Q: The target is an AlpA family transcriptional regulator from Burkholderiaceae, and the binder is a 94-residue minibinder. What are the two sequences?

A: Both are numbered from 1 along the chain.

Target: MKQKQKQTENGNASNVGASPIDPVLRRQAVRELLGVANSTLHAWIKSGRFPAPLELGPRVRGWRRSVVENYLANCAKASTTDQ

Starting binder, the first baseline: SSNYERQSKLVDKFMQELERTAKETGSPRLKRLAKRFQFKADDFFDDLLDLVAEAARSKKKRKKLLKKIRKLKRDFFRSMRRHRREHRRILRDQ

Computed backbone of the complex, before any changes:
Amino acid sequence: MKQKQKQTENGNASNVGASPIDPVLRRQAVRELLGVANSTLHAWIKSGRFPAPLELGPRVRGWRRSVVENYLANCAKASTTDQ
Amino acid sequence: SSNYERQSKLVDKFMQELERTAKETGSPRLKRLAKRFQFKADDFFDDLLDLVAEAARSKKKRKKLLKKIRKLKRDFFRSMRRHRREHRRILRDQ
């Protein structure tokens, strides 16, 4: 089995073969993962609470999935550890 | 709060209204309109972040970039007004 890696487990699925990927997620996907509206996400980026997006080129921006997942993991860790 | 924060909340308010009315009516047309506006709003906020970041980095270009930001906002809010008209039309037709 040529497998894959870490991402969500759809993986393999398909195709030609497995590859490890850390895709760039667009703003819509990130807002859905974080559960926030655009104005909240924008304010978080402006204040430094959430990282600014990568700019891969004109009109190509987003965050690597690992960045979003690490943010969420740190939020969960802070909720349980720092208390 | 800044004028930008007030403007961004207007965008969110319209998006919420689109989603609420699509849910309440079950209308496929309202669901499609809401999705189209969501993509347009997302692109707007992405473009705005890029221009604001570039203006912060370059004093030489700041005046020009502020003009681009004003044009981006004007064009987007004109599009939002068209989406609001379409929203009202769909509601009357339903």

The structures are computed models, and every effect on binding reported here comes from a calculated interface score, not from an experiment.

Q: Step 1 is D42Q/D47Y/L49Y, all on the binder's helix 2. What does swapping two acids and a leucine for an amide and two tyrosines do?

A: Predicted affinity decreases, so the baseline stays. In the baseline, binder Asp42 packs against target Arg27, forms a salt bridge with target Arg31 and hydrogen-bonds to target Asn38. Leu49 packs against target His42 and Ile45, while Asp47 only grazes target Arg59 and Arg61. The model finds no reliable placement for the variant, so its new contacts can't be read. A likely contributor is the lost charge at 42, since glutamine can't pair ionically with Arg31.

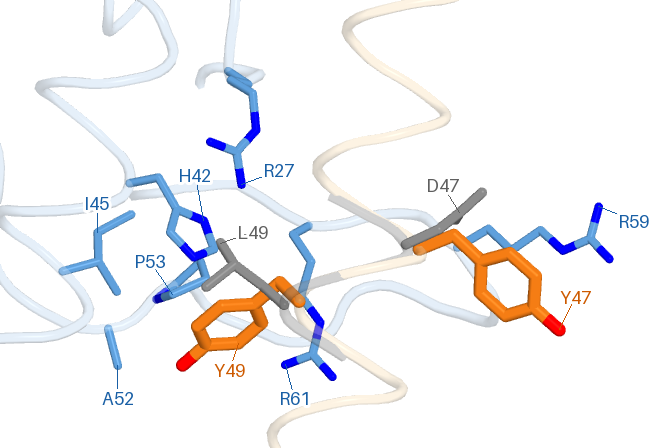
Close-up of L49Y and D47Y near target residues Arg27, His42, Ile45 and Arg61, with the old side chain gray, the new one orange and the target's residues blue. Only one of the repeated predictions is pictured each time, with dashes for its possible hydrogen bonds; the description keeps to bonds found in a majority of the models.

Q: Step 2 is Q38W/D43T/D46N, again on helix 2. How does it compare with the baseline?

A: It is a poorer predicted binder, and the baseline is kept. Binder Gln38 packs on target Gln28, and Asp46 packs on target Arg27 and Arg61 while making a salt bridge with Arg27. Asp43 has no lasting contact with the target. The variant's docking is too uncertain to show replacements for these contacts. Asparagine at 46 is neutral, so losing the charge pairing with Arg27 may be part of the cost.

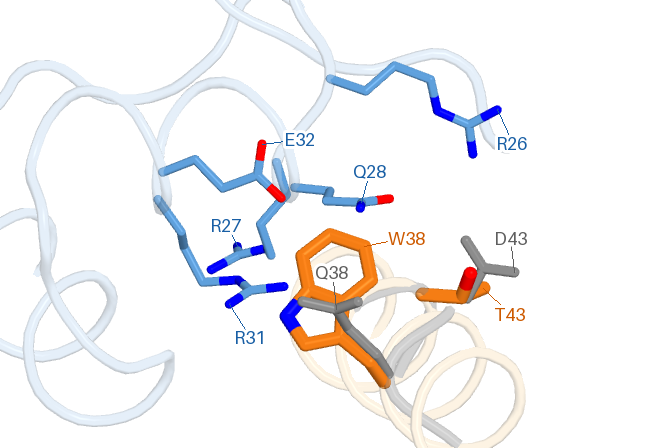
Close-up of Q38W and D43T laid onto the earlier design's pose, near target residues Arg27, Gln28 and Arg31.

Q: Step 3 is Q38D/L49D/K73E: two new acids on helix 2 and one on helix 3. Does the added negative charge help?

A: The variant is predicted to bind worse, so nothing carries forward. The baseline's Gln38 lies against target Gln28, and its Leu49 against target His42 and Ile45; binder Lys73 doesn't touch the target. The model can't settle on how this variant binds, which leaves the three mutations impossible to separate. One plausible factor is that aspartate at 49 gives up leucine's greasy surface.

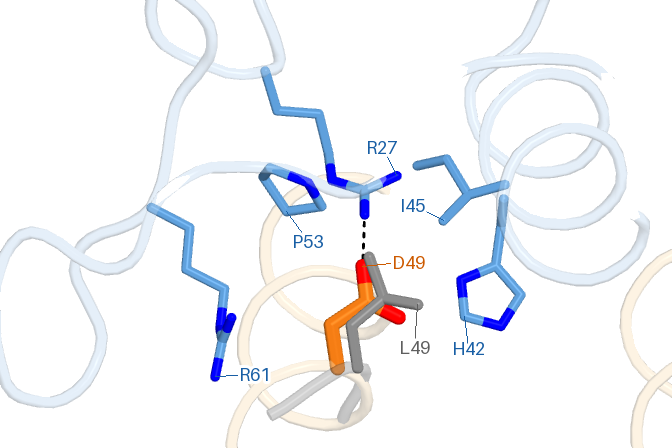
Close-up of L49D near target residues Arg27, His42 and Ile45.

Q: Step 4 is Q38L/F45M on helix 2, giving two flexible hydrophobic side chains. What is the prediction?

A: Predicted affinity falls, and the baseline stands. Phe45 of the binder packs across target Arg27, Asn38 and His42, beside the Gln38 contact with target Gln28. No dependable binding arrangement emerges for the pair. Methionine is hydrophobic but not aromatic, so the loss of the flat ring at 45 may matter; leucine at 38 also removes a polar group facing a polar residue.

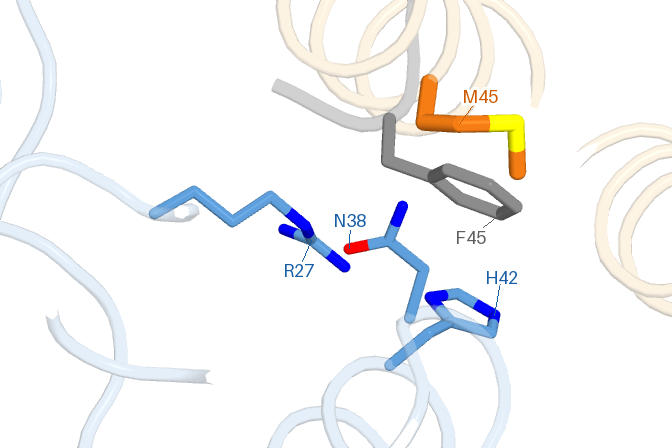
Close-up of F45M near target residues Arg27, Asn38 and His42.

Q: Step 5 is D12M/Q38D/R88E, one mutation on each of the three helices. Does the baseline change?

A: No; the triple mutant is a poorer predicted binder. Asp12 on helix 1 packs on target Ser39 and hydrogen-bonds both to its side chain and to its backbone. Methionine can't replace that hydrogen bonding, which is a reasonable suspect for the drop. Gln38 loses its amide in the same step, while Arg88 starts with no target contact. The variant's own interface is unresolved.

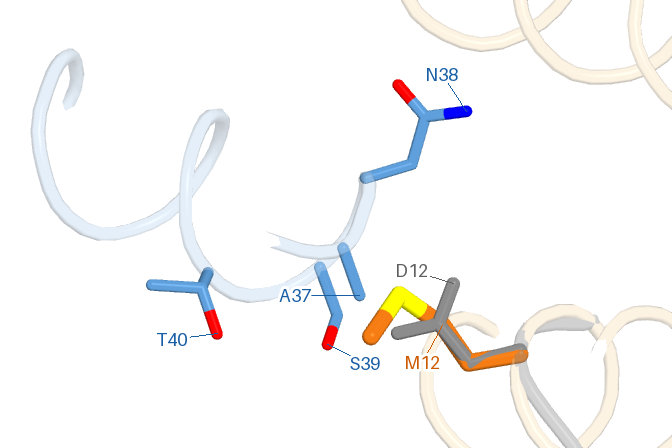
Close-up of D12M laid onto the earlier design's pose, near target residues Ala37, Asn38 and Ser39.

Q: Step 6 is S8T/Q38Y/A41M, with S8T on helix 1 and the others on helix 2. What do these larger side chains do?

A: They are predicted to weaken binding together, so the baseline is unchanged. Binder Ser8 sits at the edge of target Ser39, Ala41 at the edge of target Asn38, and Gln38 against target Gln28. All three replacements are bulkier, and crowding is a possible cause, but without a trustworthy model of the variant's interface it remains a guess.

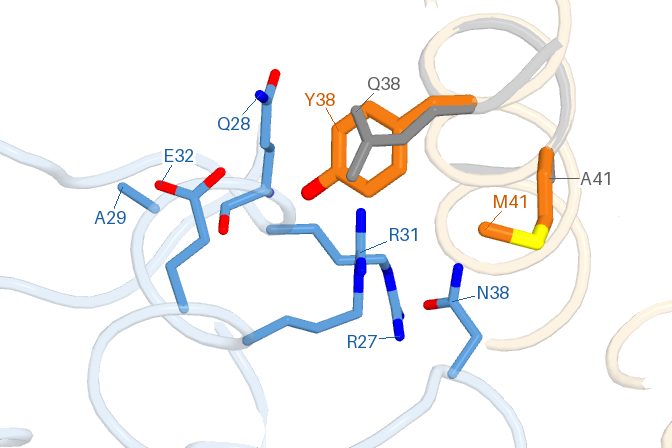
Close-up of Q38Y and A41M laid onto the earlier design's pose, near target residues Gln28, Arg31 and Asn38.

Q: Step 7 is A41R/D42E/L49F on helix 2. D42E keeps the negative charge; how does the set fare?

A: Predicted affinity drops, and the mutations are discarded. The baseline's Asp42 pairs with target Arg31 and hydrogen-bonds to target Asn38, with Ala41 lightly touching Asn38 and Leu49 packed on target His42 and Ile45. The modelled variant has no well-defined seat on the target. A41R places a positive charge in a region that already holds target Arg31, so repulsion is a plausible part of the loss.

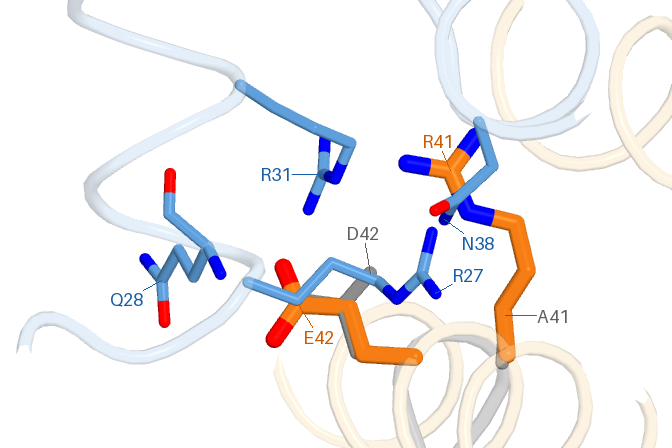
Close-up of D42E and A41R laid onto the earlier design's pose, near target residues Arg27, Arg31 and Asn38.

Q: Step 8 is E5D on helix 1 with D42E/F45D on helix 2. What follows from reshuffling acids and removing the phenylalanine?

A: The variant is predicted to bind worse than the baseline, which is retained. Glu5 makes no steady target contact. Phe45, however, covers target Arg27, Asn38 and His42, and a small charged aspartate can't offer the same aromatic surface. That is the likeliest weak point, though D42E changes a contact residue too and the resulting interface can't be modelled with confidence.

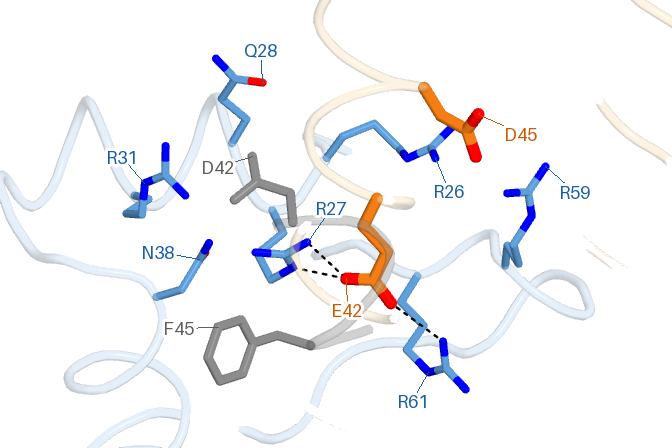
Close-up of D42E and F45D near target residues Arg27, Arg31, Asn38 and Arg61.

Q: Step 9 is D12M/Q38D/D47E. Compared with step 5, D47E on helix 2 takes the place of R88E. Is the outcome different?

A: It is not: predicted affinity again decreases, and the baseline remains. D12M again removes the side chain that hydrogen-bonds to target Ser39, and Q38D again replaces the neutral partner of target Gln28. Asp47 makes only slight contact with target Arg59 and Arg61. Since D12M and Q38D travel together both times, neither can be blamed alone, and the new contacts are once more undefined.

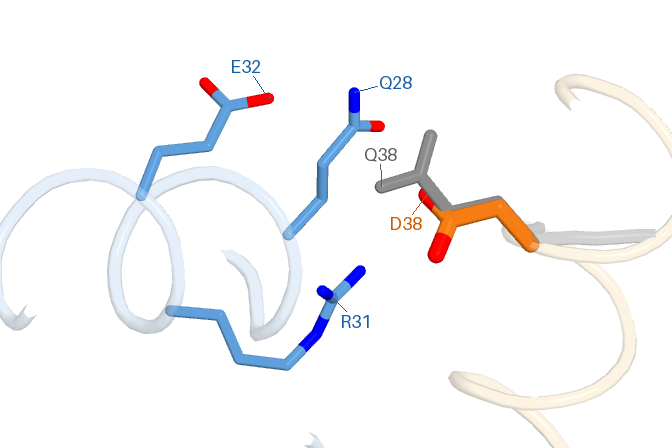
Close-up of Q38D laid onto the earlier design's pose, near target residues Gln28, Arg31 and Glu32.

Q: Step 10 is D42Y/F45Q/D47W on helix 2, moving aromatics to new positions. Where does that leave the design?

A: It makes a poorer predicted binder, so the starting design is still the baseline. Tyrosine at 42 lacks the charge that pairs with target Arg31, and glutamine at 45 lacks the ring that packs on target Arg27, Asn38 and His42. Either loss could contribute. The prediction gives no firm picture of what Trp47 does.

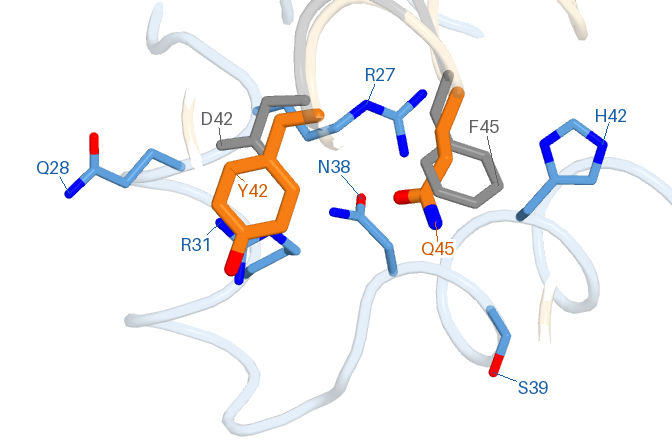
Close-up of D42Y and F45Q laid onto the earlier design's pose, near target residues Arg27, Arg31, Asn38 and His42.

Q: Step 11 is F45Y/L49D/V52Y, all on helix 2. What do two tyrosines and an aspartate do here?

A: Predicted affinity increases greatly, and this triple mutant becomes the new baseline. Tyr45 keeps the packing on target Arg27, Asn38 and His42. Asp49 gains a salt bridge with target Arg27 and a hydrogen bond to target His42 while still packing on target Ile45. Tyr52 now packs on target His42 and Lys46, where valine had no steady contact. The added charge pairing and aromatic contact plausibly help, but the gain belongs to the set. L49D also appears in step 3, in different company and with the opposite result.

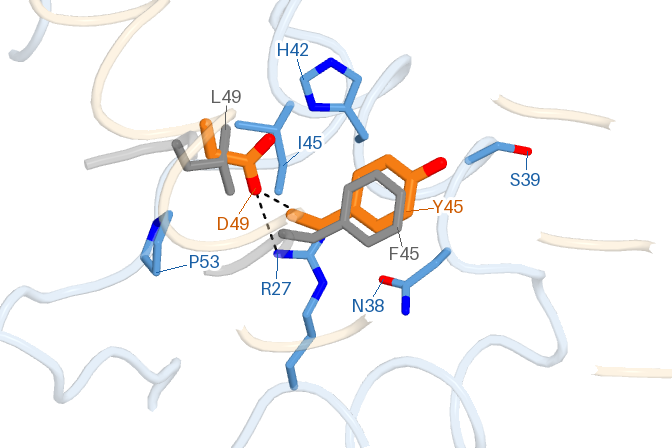
Close-up of F45Y and L49D near target residues Arg27, Asn38, His42 and Ile45.

Q: Step 12 is D42Y/D49L/A53D on the new baseline's helix 2. Position 49 returns to leucine; what happens?

A: Predicted affinity falls sharply, and the step 11 design stays. Two acids that pair with target arginines disappear together: Asp42 with Arg31, and Asp49 with Arg27. Losing both charges is a sensible explanation, although A53D, at a site with no steady target contact, changes as well. The variant's position on the target is not reliably predicted.

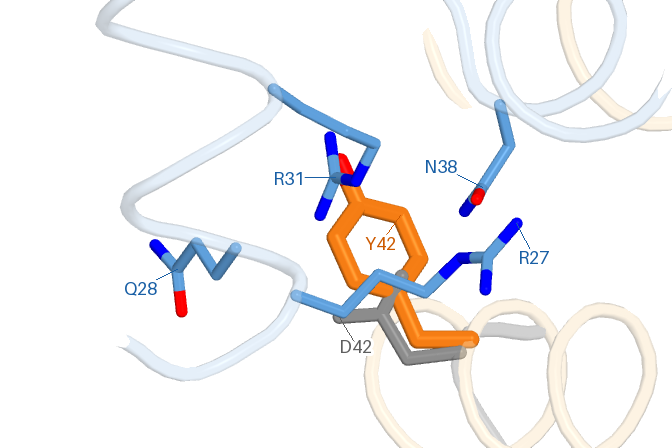
Close-up of D42Y laid onto the earlier design's pose, near target residues Arg27, Arg31 and Asn38.

Q: Step 13 is V11L on helix 1 with A34L on helix 2, two modest hydrophobic enlargements. Do they matter?

A: Predicted affinity is essentially unchanged, and the baseline is not replaced. Neither position has a steady contact with the target before or after mutation, which fits the flat result.

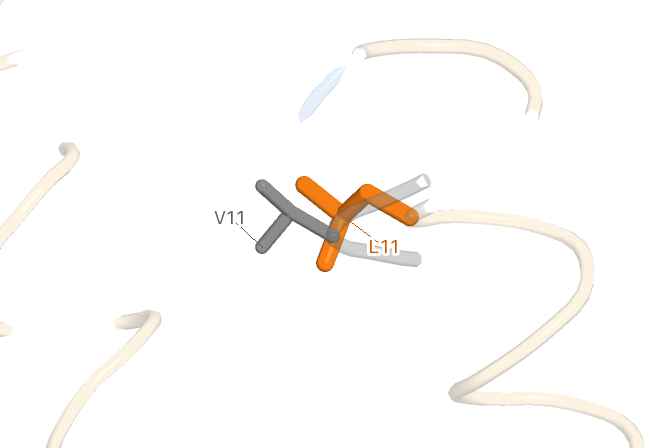
Close-up of V11L, with no target residue close enough to be drawn.

Q: Step 14 is A53E/R57E, further along helix 2. What do two new glutamates do?

A: The double mutant is predicted to bind far worse, so it is dropped. Neither Ala53 nor Arg57 touches the target steadily in the baseline, and the model loses its confident interface once they change. The contacts don't explain the size of this drop.

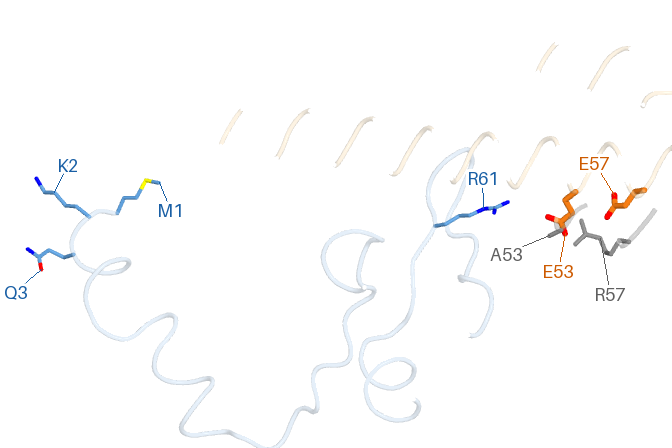
Close-up of A53E and R57E near target residues Met1, Lys2, Gln3 and Arg61.

Q: Step 15 is Y45F/Y52M on helix 2. It undoes one tyrosine and replaces the other; how does it compare?

A: It is a poorer predicted binder, and both tyrosines stay. This time the interface is resolved. Phe45 still packs on target Arg27, Asn38 and His42, just as Tyr45 does. Met52 keeps only a faint touch on target His42 and loses target Lys46. The weaker contact at 52 is the visible difference, though the loss of tyrosine's hydroxyl at 45 can't be excluded.

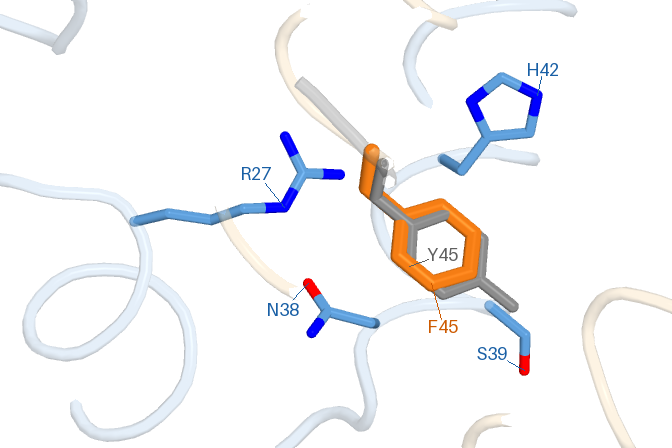
Close-up of Y45F near target residues Arg27, Asn38, Ser39 and His42.

Q: Step 16 is Q38Y/Y45N/A53T on helix 2. What does this mix of sizes and polarities give?

A: A large decrease in predicted affinity, with the baseline untouched. Asparagine at 45 is small and has no ring to cover target Arg27, Asn38 and His42, a probable contributor. Q38Y also alters the contact with target Gln28, while Ala53 has no steady target contact to lose. How the variant would sit is unclear.

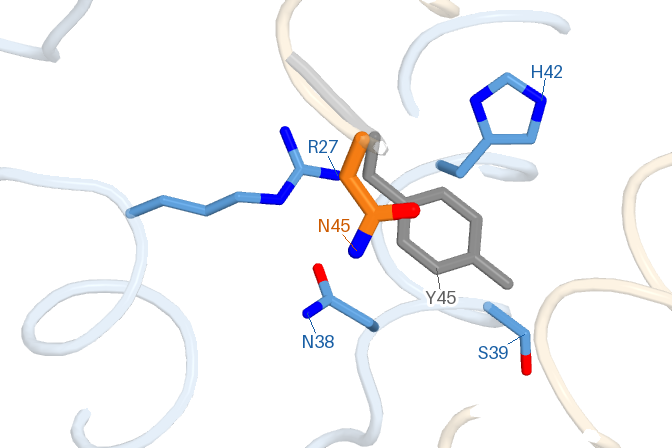
Close-up of Y45N laid onto the earlier design's pose, near target residues Arg27, Asn38 and His42.

Q: Step 17 is Y4F on helix 1 with A41Y on helix 2. One hydroxyl goes and another arrives; which way does the prediction move?

A: Predicted affinity rises, and the double mutant becomes the baseline. Tyr4 had packed on target His42 and hydrogen-bonded to it; Phe4 has no steady contact. Meanwhile Tyr41 packs on target Arg31 and Asn38 and hydrogen-bonds to the backbone of Asn38, where alanine barely reached. The new contacts at 41 probably outweigh the loss at 4, though the two aren't tested apart.

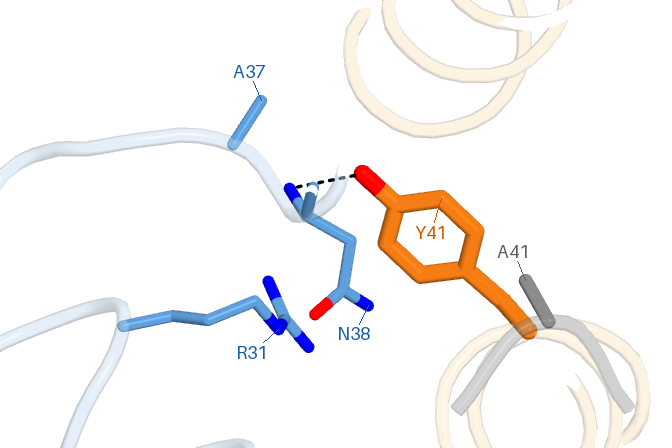
Close-up of A41Y near target residues Arg31, Ala37 and Asn38.

Q: Step 18 is F4Y/V11L on helix 1 with K73E on helix 3. Position 4 goes back to tyrosine; does that change the ranking?

A: Yes, the triple mutant is a better predicted binder and becomes the baseline. Tyr4 regains slight contact with target Ser39 and His42, but not its original hydrogen bond. Leu11 and Glu73 make no steady target contact. These small changes don't clearly explain the improvement, and no single mutation can claim it.

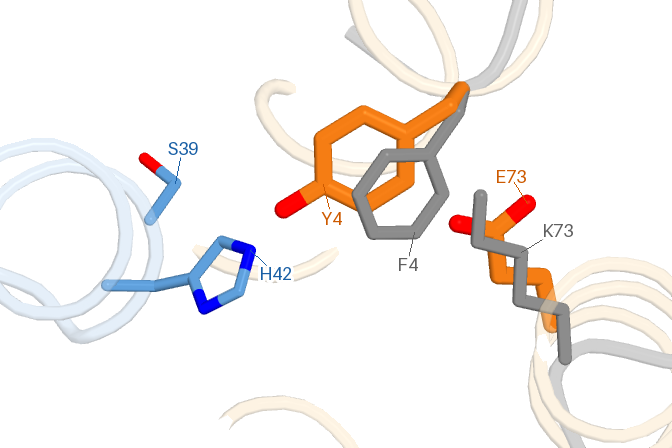
Close-up of F4Y and K73E near target residues Ser39 and His42.

Q: Step 19 is Y4F on helix 1 with Q38M/Y41K on helix 2. How does it compare with the step 18 design?

A: Predicted affinity drops by a wide margin, so the step 18 design stays. In that baseline, Gln38 packs on and hydrogen-bonds to target Gln28, which methionine's side chain is poorly suited to replace. Lysine at 41 loses tyrosine's ring and brings positive charge near target Arg31. Either change could hurt, and the variant's contacts are not confidently modelled.

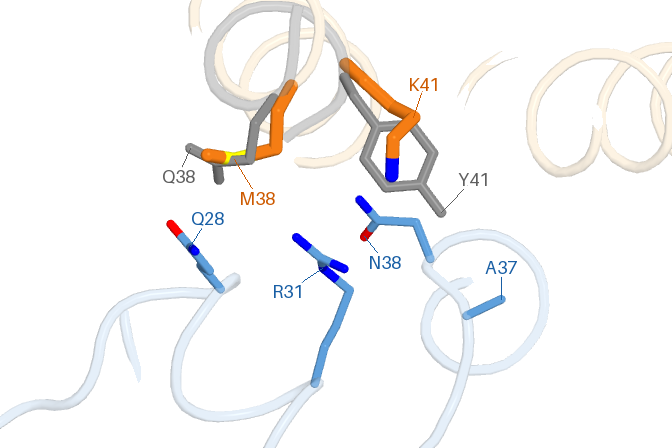
Close-up of Y41K and Q38M near target residues Gln28, Arg31 and Asn38.

Q: Which design is best overall, and what separates it from the start?

A: The step 18 design, which is predicted to bind far better than the starting one. It carries V11L, A41Y, F45Y, L49D, V52Y and K73E, with tyrosine back at position 4.

Final binder: SSNYERQSKLLDKFMQELERTAKETGSPRLKRLAKRFQFKYDDFYDDLDDLYAEAARSKKKRKKLLKKIRKLERDFFRSMRRHRREHRRILRDQ

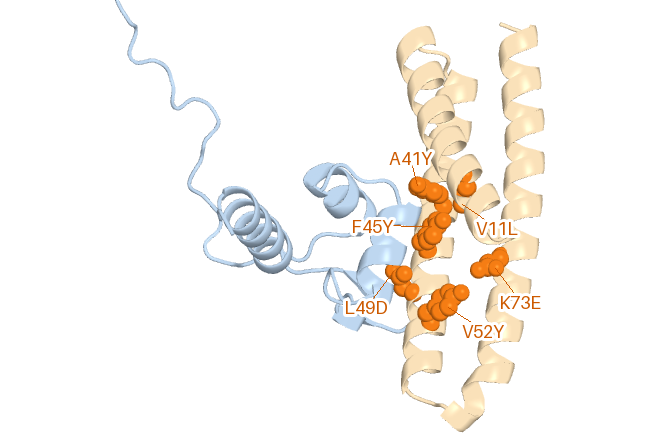
The whole final complex, with the target pale blue, the binder pale orange and the side chains that differ from the start shown as orange spheres.

Q: What does this target want from a binder?

A: The predictions favor a helix that sets acids against the target's arginines and aromatics between them. In the final model, binder Asp42 pairs with target Arg31, Asp46 and Asp49 with Arg27, and Asp50 with Arg61, although Asp50 also sits near the like-charged target Glu55. Every replacement tried at 42, even glutamate, comes in a set that scores worse. Aspartate at 49 is favored alongside Tyr45 and Tyr52, but not in the step 3 combination.

Position 45 favors an aromatic ring over target Arg27, Asn38 and His42; sets with methionine, glutamine, asparagine or aspartate there all do worse. Tyrosine also looks useful at 41, against target Arg31 and Asn38, and at 52, against target His42 and Lys46. Gln38 suits target Gln28, and Asp12 suits target Ser39; all sets that replace either one lose predicted affinity.

The predictions advise against positive charge at 41, loss of the acids facing arginines, and new acids or threonine at 53, even though that position makes no steady contact. Most of these mutations are tested in groups, so the lessons about single positions remain tentative.